Scientist: The target is an oxidized purine nucleoside triphosphate hydrolase from the Parcubacteria group: MRKVLTLCLAIQDGRLLLGMKKRGFGARWWNGFGGKIEEGETIEEAAKRETQEECGIVIRSMEGVGIHEFRFDSKPEEILEVHVFRVDTFEGEPIETEEMRPQWFVFAEIPYDTMWPDDRYWIPLFLAGKKFRTKFLFGAGDVILEKEILEVENLTMDG

The starting binder is a nanobody: QVQLVESGGGLVQPGGSLRLSCAASGFTLRYYSVNWYRQVPGQGLEWVTSINTKGLTSYADSVKGRFTVSRDNPKSTVSLQMNSLKPEDTGVYYCMAESGRNIFDLHWGQGTQVTVSS

Backbone model:
Amino acid sequence: MRKVLTLCLAIQDGRLLLGMKKRGFGARWWNGFGGKIEEGETIEEAAKRETQEECGIVIRSMEGVGIHEFRFDSKPEEILEVHVFRVDTFEGEPIETEEMRPQWFVFAEIPYDTMWPDDRYWIPLFLAGKKFRTKFLFGAGDVILEKEILEVENLTMDG
Amino acid sequence: QVQLVESGGGLVQPGGSLRLSCAASGFTLRYYSVNWYRQVPGQGLEWVTSINTKGLTSYADSVKGRFTVSRDNPKSTVSLQMNSLKPEDTGVYYCMAESGRNIFDLHWGQGTQVTVSS
Repeated sequence: MRKVLTLCLAIQDGRLLLGMKKRGFGARWWNGFGGKIEEGETIEEAAKRETQEECGIVIRSMEGVGIHEFRFDSKPEEILEVHVFRVDTFEGEPIETEEMRPQWFVFAEIPYDTMWPDDRYWIPLFLAGKKFRTKFLFGAGDVILEKEILEVENLTMDG
Repeated sequence: QVQLVESGGGLVQPGGSLRLSCAASGFTLRYYSVNWYRQVPGQGLEWVTSINTKGLTSYADSVKGRFTVSRDNPKSTVSLQMNSLKPEDTGVYYCMAESGRNIFDLHWGQGTQVTVSS
């Protein structure tokens, strides 16, 4: 089975916007904004909807910059595909919601130790304005067993 | 086999207390965040509280100050202490364990009934 998620990251004035996930699914760590695609939604529509729900900003423009393929030792037939977008313009100010507490981070202060373990390997490419495709194999406790990180010129991989 | 089982539910008068337990068998909870939800009659599931792998907690506004969640990783259990119970706390309480990056590694318990009634 393949499940597709979205992830949006905004940069403004040399700072990265992250949110601390407050409740629901997942760990209480810092992340970008995104989630599952609803029936009848495009990936882009889902990315915009989830970002507005989680921190209140309304994305006006964004660009797909990365695709992750996550696989799991315990369920090797299951694939989690994450589409990463750079938010270029948006309306409003990030606000705390029931889901997330947003915060801007100076790049040198990005809290990798309280983020997903893969983030330290690809976020530097994101900050450098690069496009990428990654593969990660996770074991128990989110331990990275294998990784492949490829810088690419474009993300056109329709099958 | 992998199993998550709630216990400790029952009938209690308003103002009383109950302690729920959520126990894992076939796996350990230390790699999982654990959430408590409740099913109130005639309504959907309501999130109650969460405790992450580092022991940090969060609570729904309706239970803050009355409920306390804790974990005992060596025993693979999570406990929910419920004090000052109200009739609106009545419902079936479920624990759910989630593994973080592996969104496919998710376990629900069968639920335990809590009834607050005079």

How does it sit, numbering each chain sequentially?

Colleague: In the binder's CDR3 loop, R101 lies against target F70, W116, F138 and D142 and forms salt bridges with D118 and D119. Binder I103 rests on target K3 and L80, and binder F104 on M1, K3, F72, E78 and I79. From CDR1, Y31 covers target A140 and G141, while CDR2 hydrogen-bonds to target K22 and R28. All structures and outcomes here are computed predictions, untested by experiment.

Scientist: What does N102M/F104W do to the binder?

Colleague: Predicted affinity falls sharply. Methionine cannot reproduce N102's hydrogen bond to target S74, and tryptophan may be too large for F104's site. The variant has no reliable pose, so both explanations are inferences.

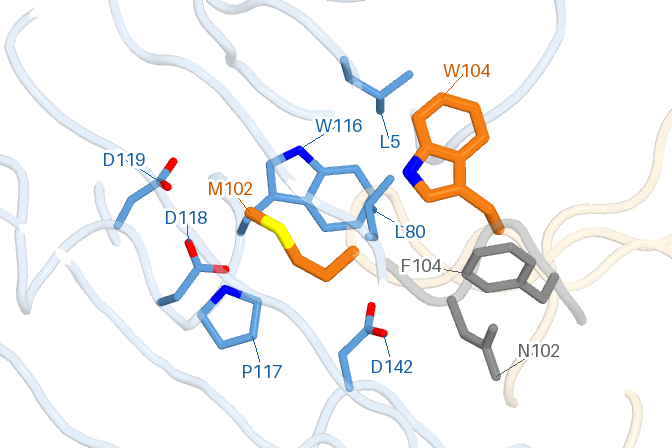
N102M/F104W overlaid on the baseline pose near target L5, L80 and W116, with old side chains gray, new ones orange and target residues blue. In every panel, a dashed line is a polar contact in that particular model; the text follows the consensus of the predictions, so the two can differ.

Scientist: What about N52R/L106V?

Colleague: It is predicted to be harmful. Binder N52 only grazes target R28, and L106 has no stable contact. An arginine beside R28 could be repelled, though the new arrangement is uncertain.

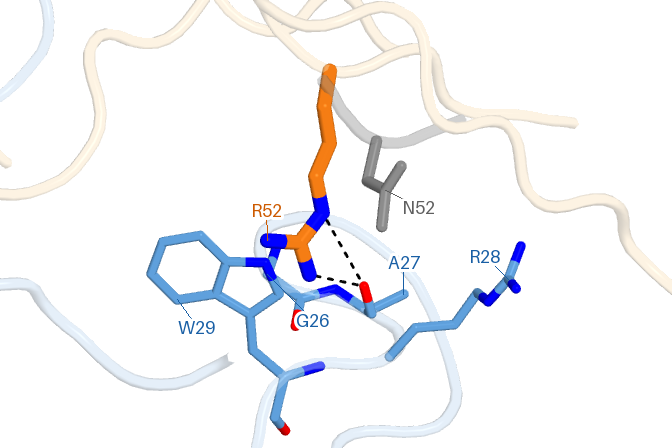
N52R with target A27, R28 and W29.

Scientist: And N52Y/M96F?

Colleague: That pair is predicted to be very damaging. Neither original residue contributes much direct contact, and the variant cannot be placed confidently. Tyrosine might crowd target R28, or phenylalanine might disturb the base of CDR3.

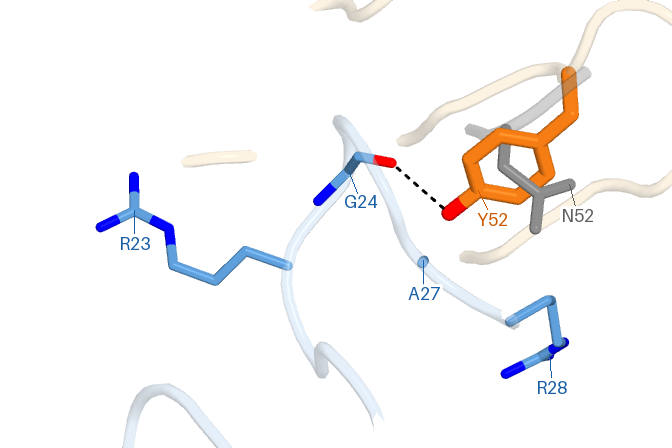
N52Y with target R23, G24, A27 and R28.

Scientist: How does G100Y/R101L fare?

Colleague: Predicted affinity drops steeply, leaving no dependable pose. Leucine lacks the charge that pairs R101 with target D118 and D119. Tyrosine also adds a ring where glycine just brushes target W116 and D142, so either substitution could be responsible.

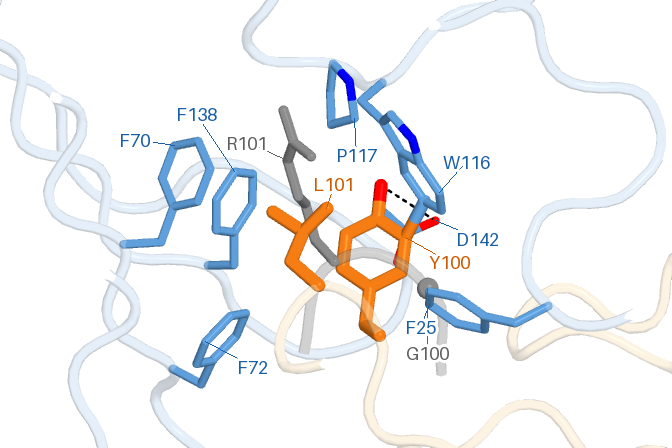
G100Y/R101L with target F70, W116, F138 and D142.

Scientist: What happens with Y31S/R101K?

Colleague: It is predicted to be very harmful, and its contacts are unresolved. Lysine keeps the charge but lacks arginine's flat guanidinium group, which may suit this aromatic, acidic pocket. Serine meanwhile removes the ring covering target A140 and G141.

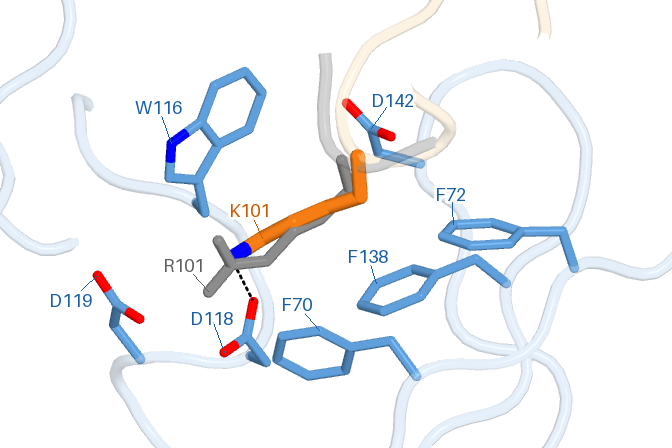
R101K with target W116, D118, D119 and F138.

Scientist: And N102D/I103F?

Colleague: Predicted affinity falls. Aspartate puts a charge where N102 meets target F72 and S74, and phenylalanine may overfill I103's place against target K3 and L80. Without a trustworthy pose, both ideas are tentative.

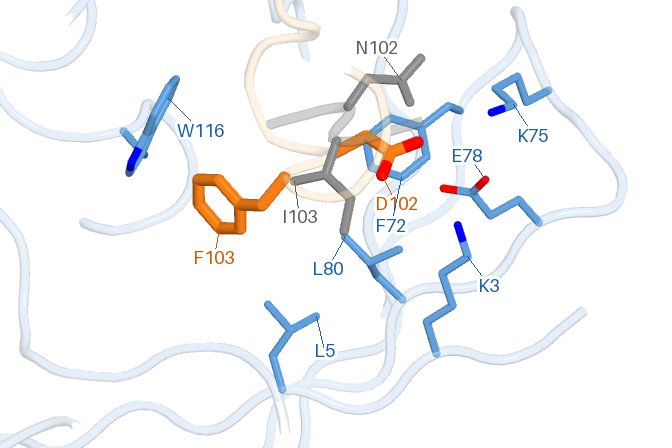
N102D/I103F with target K3, F72, E78 and L80.

Scientist: What comes of K54R/S58T/G100D?

Colleague: A large fall in predicted affinity, with no settled placement. Binder K54 only skims target W29 and D113, while S58 hydrogen-bonds to the backbone of target K22. Threonine's methyl could disturb that bond, and the new aspartate could repel target D142.

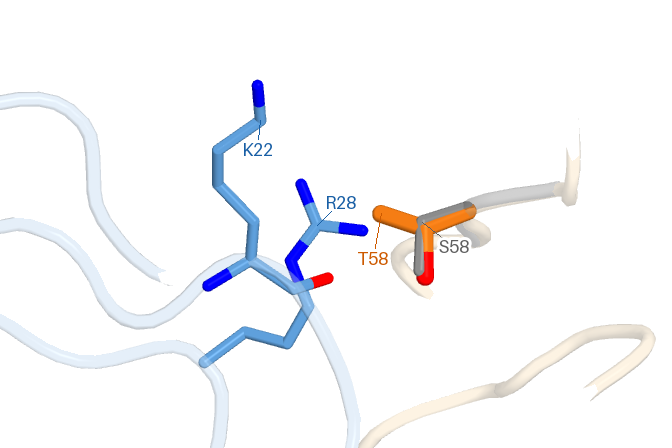
S58T overlaid on the baseline pose, with target K22 and R28.

Scientist: How about R101M/N102Y/F104K?

Colleague: It is predicted to be severely damaging. The new contacts are unclear, but the variant gives up the charge facing target D118 and D119, the amide bonding to S74 and the ring against F72 and I79. Any of those losses could matter.

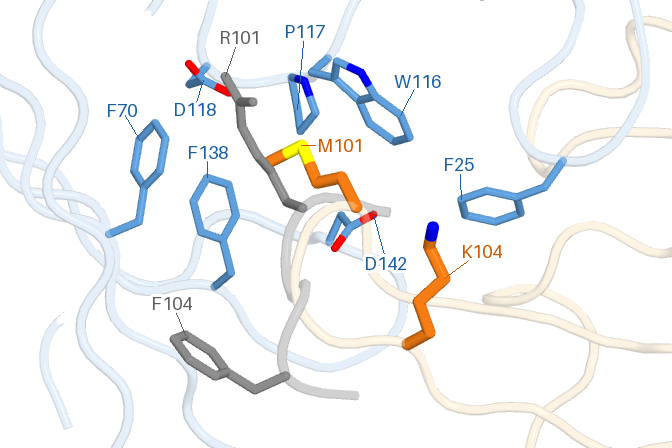
R101M/F104K with target F25, F70, W116 and D118.

Scientist: What does E98D/S99A do?

Colleague: Predicted affinity rises, and this becomes the baseline. The shorter D98 still lies against target F25, and A99, like the serine, hardly reaches target D142. Elsewhere, binder K54 settles onto target W29 and binder S58 onto target R28, while R101 stops packing against D142 but keeps its backbone hydrogen bond there. The pair may subtly reseat the binder, bringing CDR2 closer.

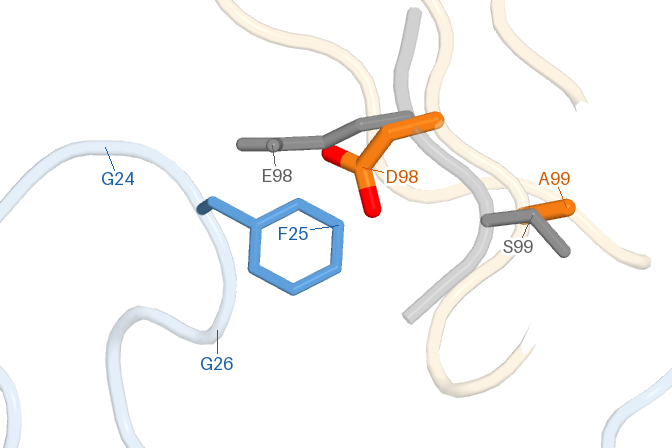
E98D/S99A with target G24, F25 and G26.

Scientist: From there, what about Y31D/A99S?

Colleague: That is predicted to be very harmful, and no clear pose emerges. Aspartate probably covers target A140 and G141 poorly compared with tyrosine, but the variant also reverses one of the substitutions just adopted.

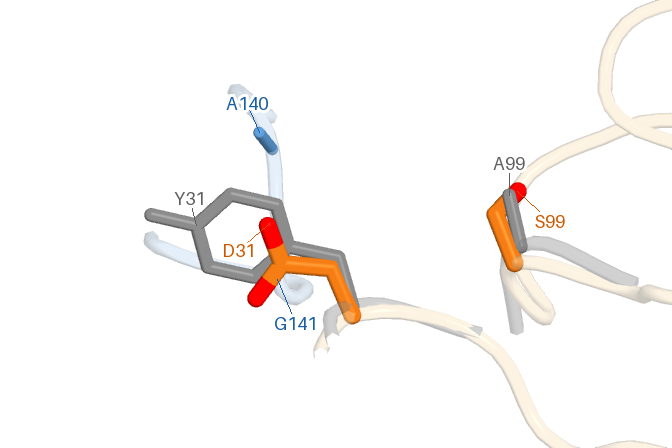
Y31D/A99S overlaid on the baseline pose, with target A140 and G141.

Scientist: And R101S/I103L?

Colleague: Predicted affinity falls a long way. Serine is uncharged and probably too short for the pocket lined by target F70, W116 and F138. Leucine may also change the fit against target K3, F25 and L80, though the resulting geometry is uncertain.

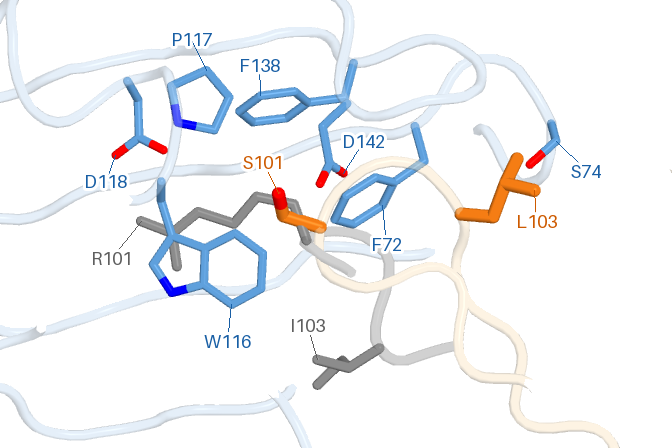
R101S/I103L overlaid on the baseline pose, with target F72, W116, D118 and F138.

Scientist: How does Y31V/K54R compare?

Colleague: It is predicted to be highly damaging, with no convincing placement. Valine offers target A140 and G141 less surface than tyrosine. Baseline K54 rests on target W29 and hydrogen-bonds to the D113 backbone, an arrangement that arginine might not fit.

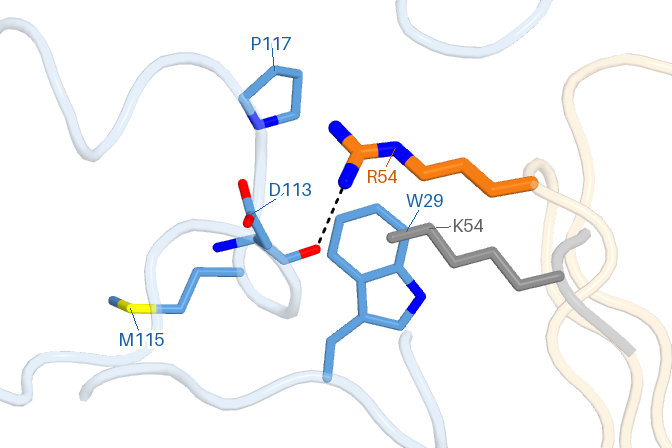
K54R with target W29, D113 and M115.

Scientist: What about R101N/I103L?

Colleague: Predicted affinity falls heavily, and the pose is undetermined. Asparagine can hydrogen-bond but cannot form salt bridges with target D118 and D119. Losing arginine is a plausible cause, although I103L again comes with it.

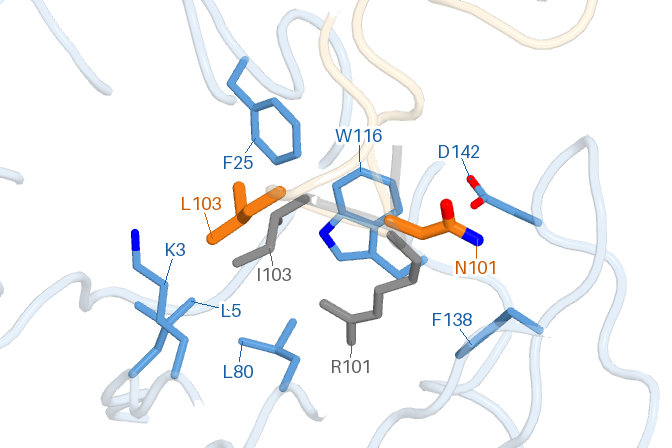
R101N/I103L overlaid on the baseline pose, with target K3, L80, W116 and F138.

Scientist: And S33A/A99S?

Colleague: The pair is predicted to be harmful. Position 33 has no lasting target contact either way, and position 99 still only brushes target D142. Binder R101 regains its packing against D142, so the contacts don't readily explain the decline.

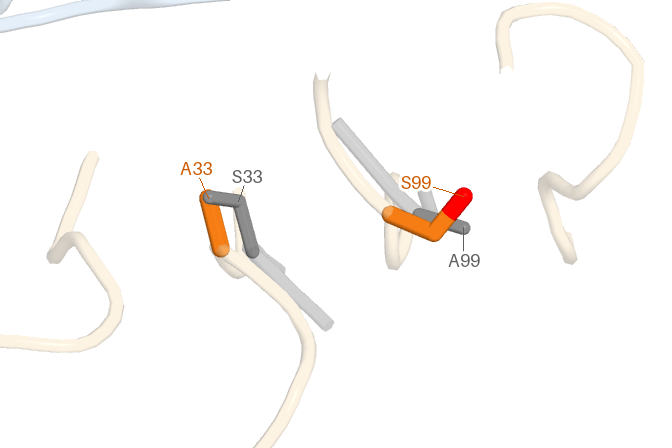
S33A/A99S, with no target residue close enough to draw.

Scientist: What happens with K54L/D105K/L106Y?

Colleague: It is predicted to be advantageous and becomes the baseline. L54 stays against target W29 without lysine's hydrogen bond to D113. Position 105 goes from grazing target S74 and K75 to grazing only S74, and 106 still makes no steady contact. Binder R101 loses its salt bridge to target D119, and F104 its backbone hydrogen bond to target K75. Leucine may suit the tryptophan's nonpolar face, but the contacts don't account for the gain, and no substitution is isolated.

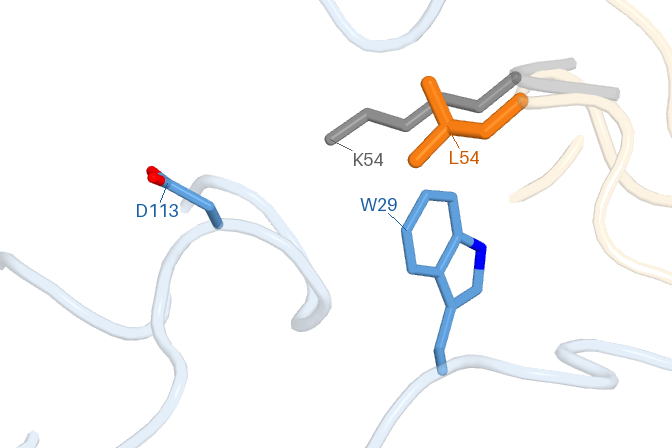
K54L with target W29 and D113.

Scientist: How does S33A/G55S fare?

Colleague: Predicted affinity rises, so both join the baseline. Neither position holds a target contact before or after, but binder Y106 now leans on target F25, suggesting an indirect effect on loop shape. Since S33A also appears in a harmful pair, it cannot simply take the credit.

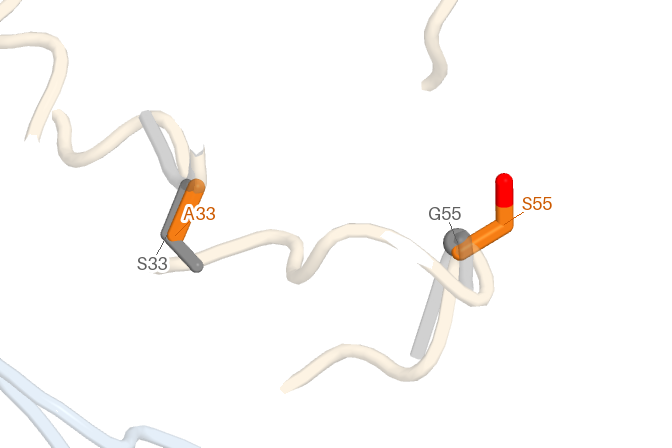
S33A/G55S, with no target residue near enough to show.

Scientist: And Y31H/F104N?

Colleague: That is predicted to be very damaging, and the binder has no reliable position. Small, polar asparagine probably cannot replace F104's packing across target M1, K3, F72, E78, I79 and L80. Histidine may also cover target A140 and G141 less well.

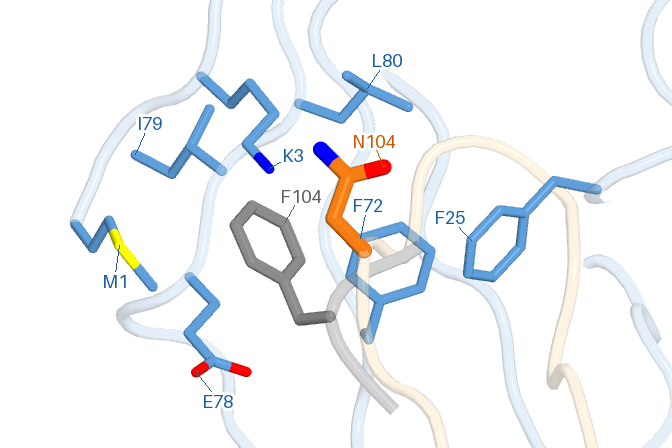
F104N overlaid on the baseline pose, with target M1, K3, F72, E78, I79 and L80.

Scientist: Which design is best overall?

Colleague: The one carrying S33A/K54L/G55S/E98D/S99A/D105K/L106Y, with a confidently modelled interface and predicted affinity far above the start: QVQLVESGGGLVQPGGSLRLSCAASGFTLRYYAVNWYRQVPGQGLEWVTSINTLSLTSYADSVKGRFTVSRDNPKSTVSLQMNSLKPEDTGVYYCMADAGRNIFKYHWGQGTQVTVSS

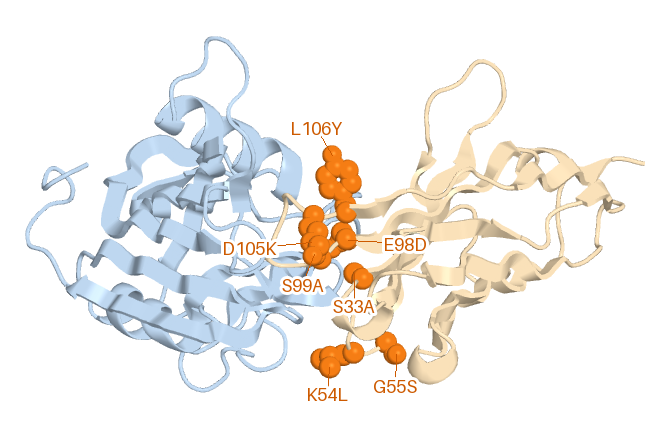
The whole final complex, with the target pale blue, the binder pale orange and side chains differing from the start as orange spheres.

Scientist: So what does this target want from a binder?

Colleague: The predictions favor arginine at 101, lying among target F70, F72, W116 and F138 and pairing with D118. Beside it they favor a small neutral amide at 102 against target F72, isoleucine at 103 against K3 and L80, and phenylalanine at 104 across the patch around E78 and I79. Tyrosine at 31 covers target A140 and G141. Every variant altering these positions fares worse, although none changes a single residue alone.

Around that core, the favored design sets L54 on target W29, D98 and Y106 on target F25, and framework W47 on target K22 and R23. Small polar side chains at 52 and 58 hydrogen-bond to the target backbone at A27 and K22. The predictions argue against variants that put bulky residues at 52, replace glycine at 100, shrink the ring at 31, or exchange R101 or F104 even for similar side chains. They favor keeping that core and adjusting its surroundings.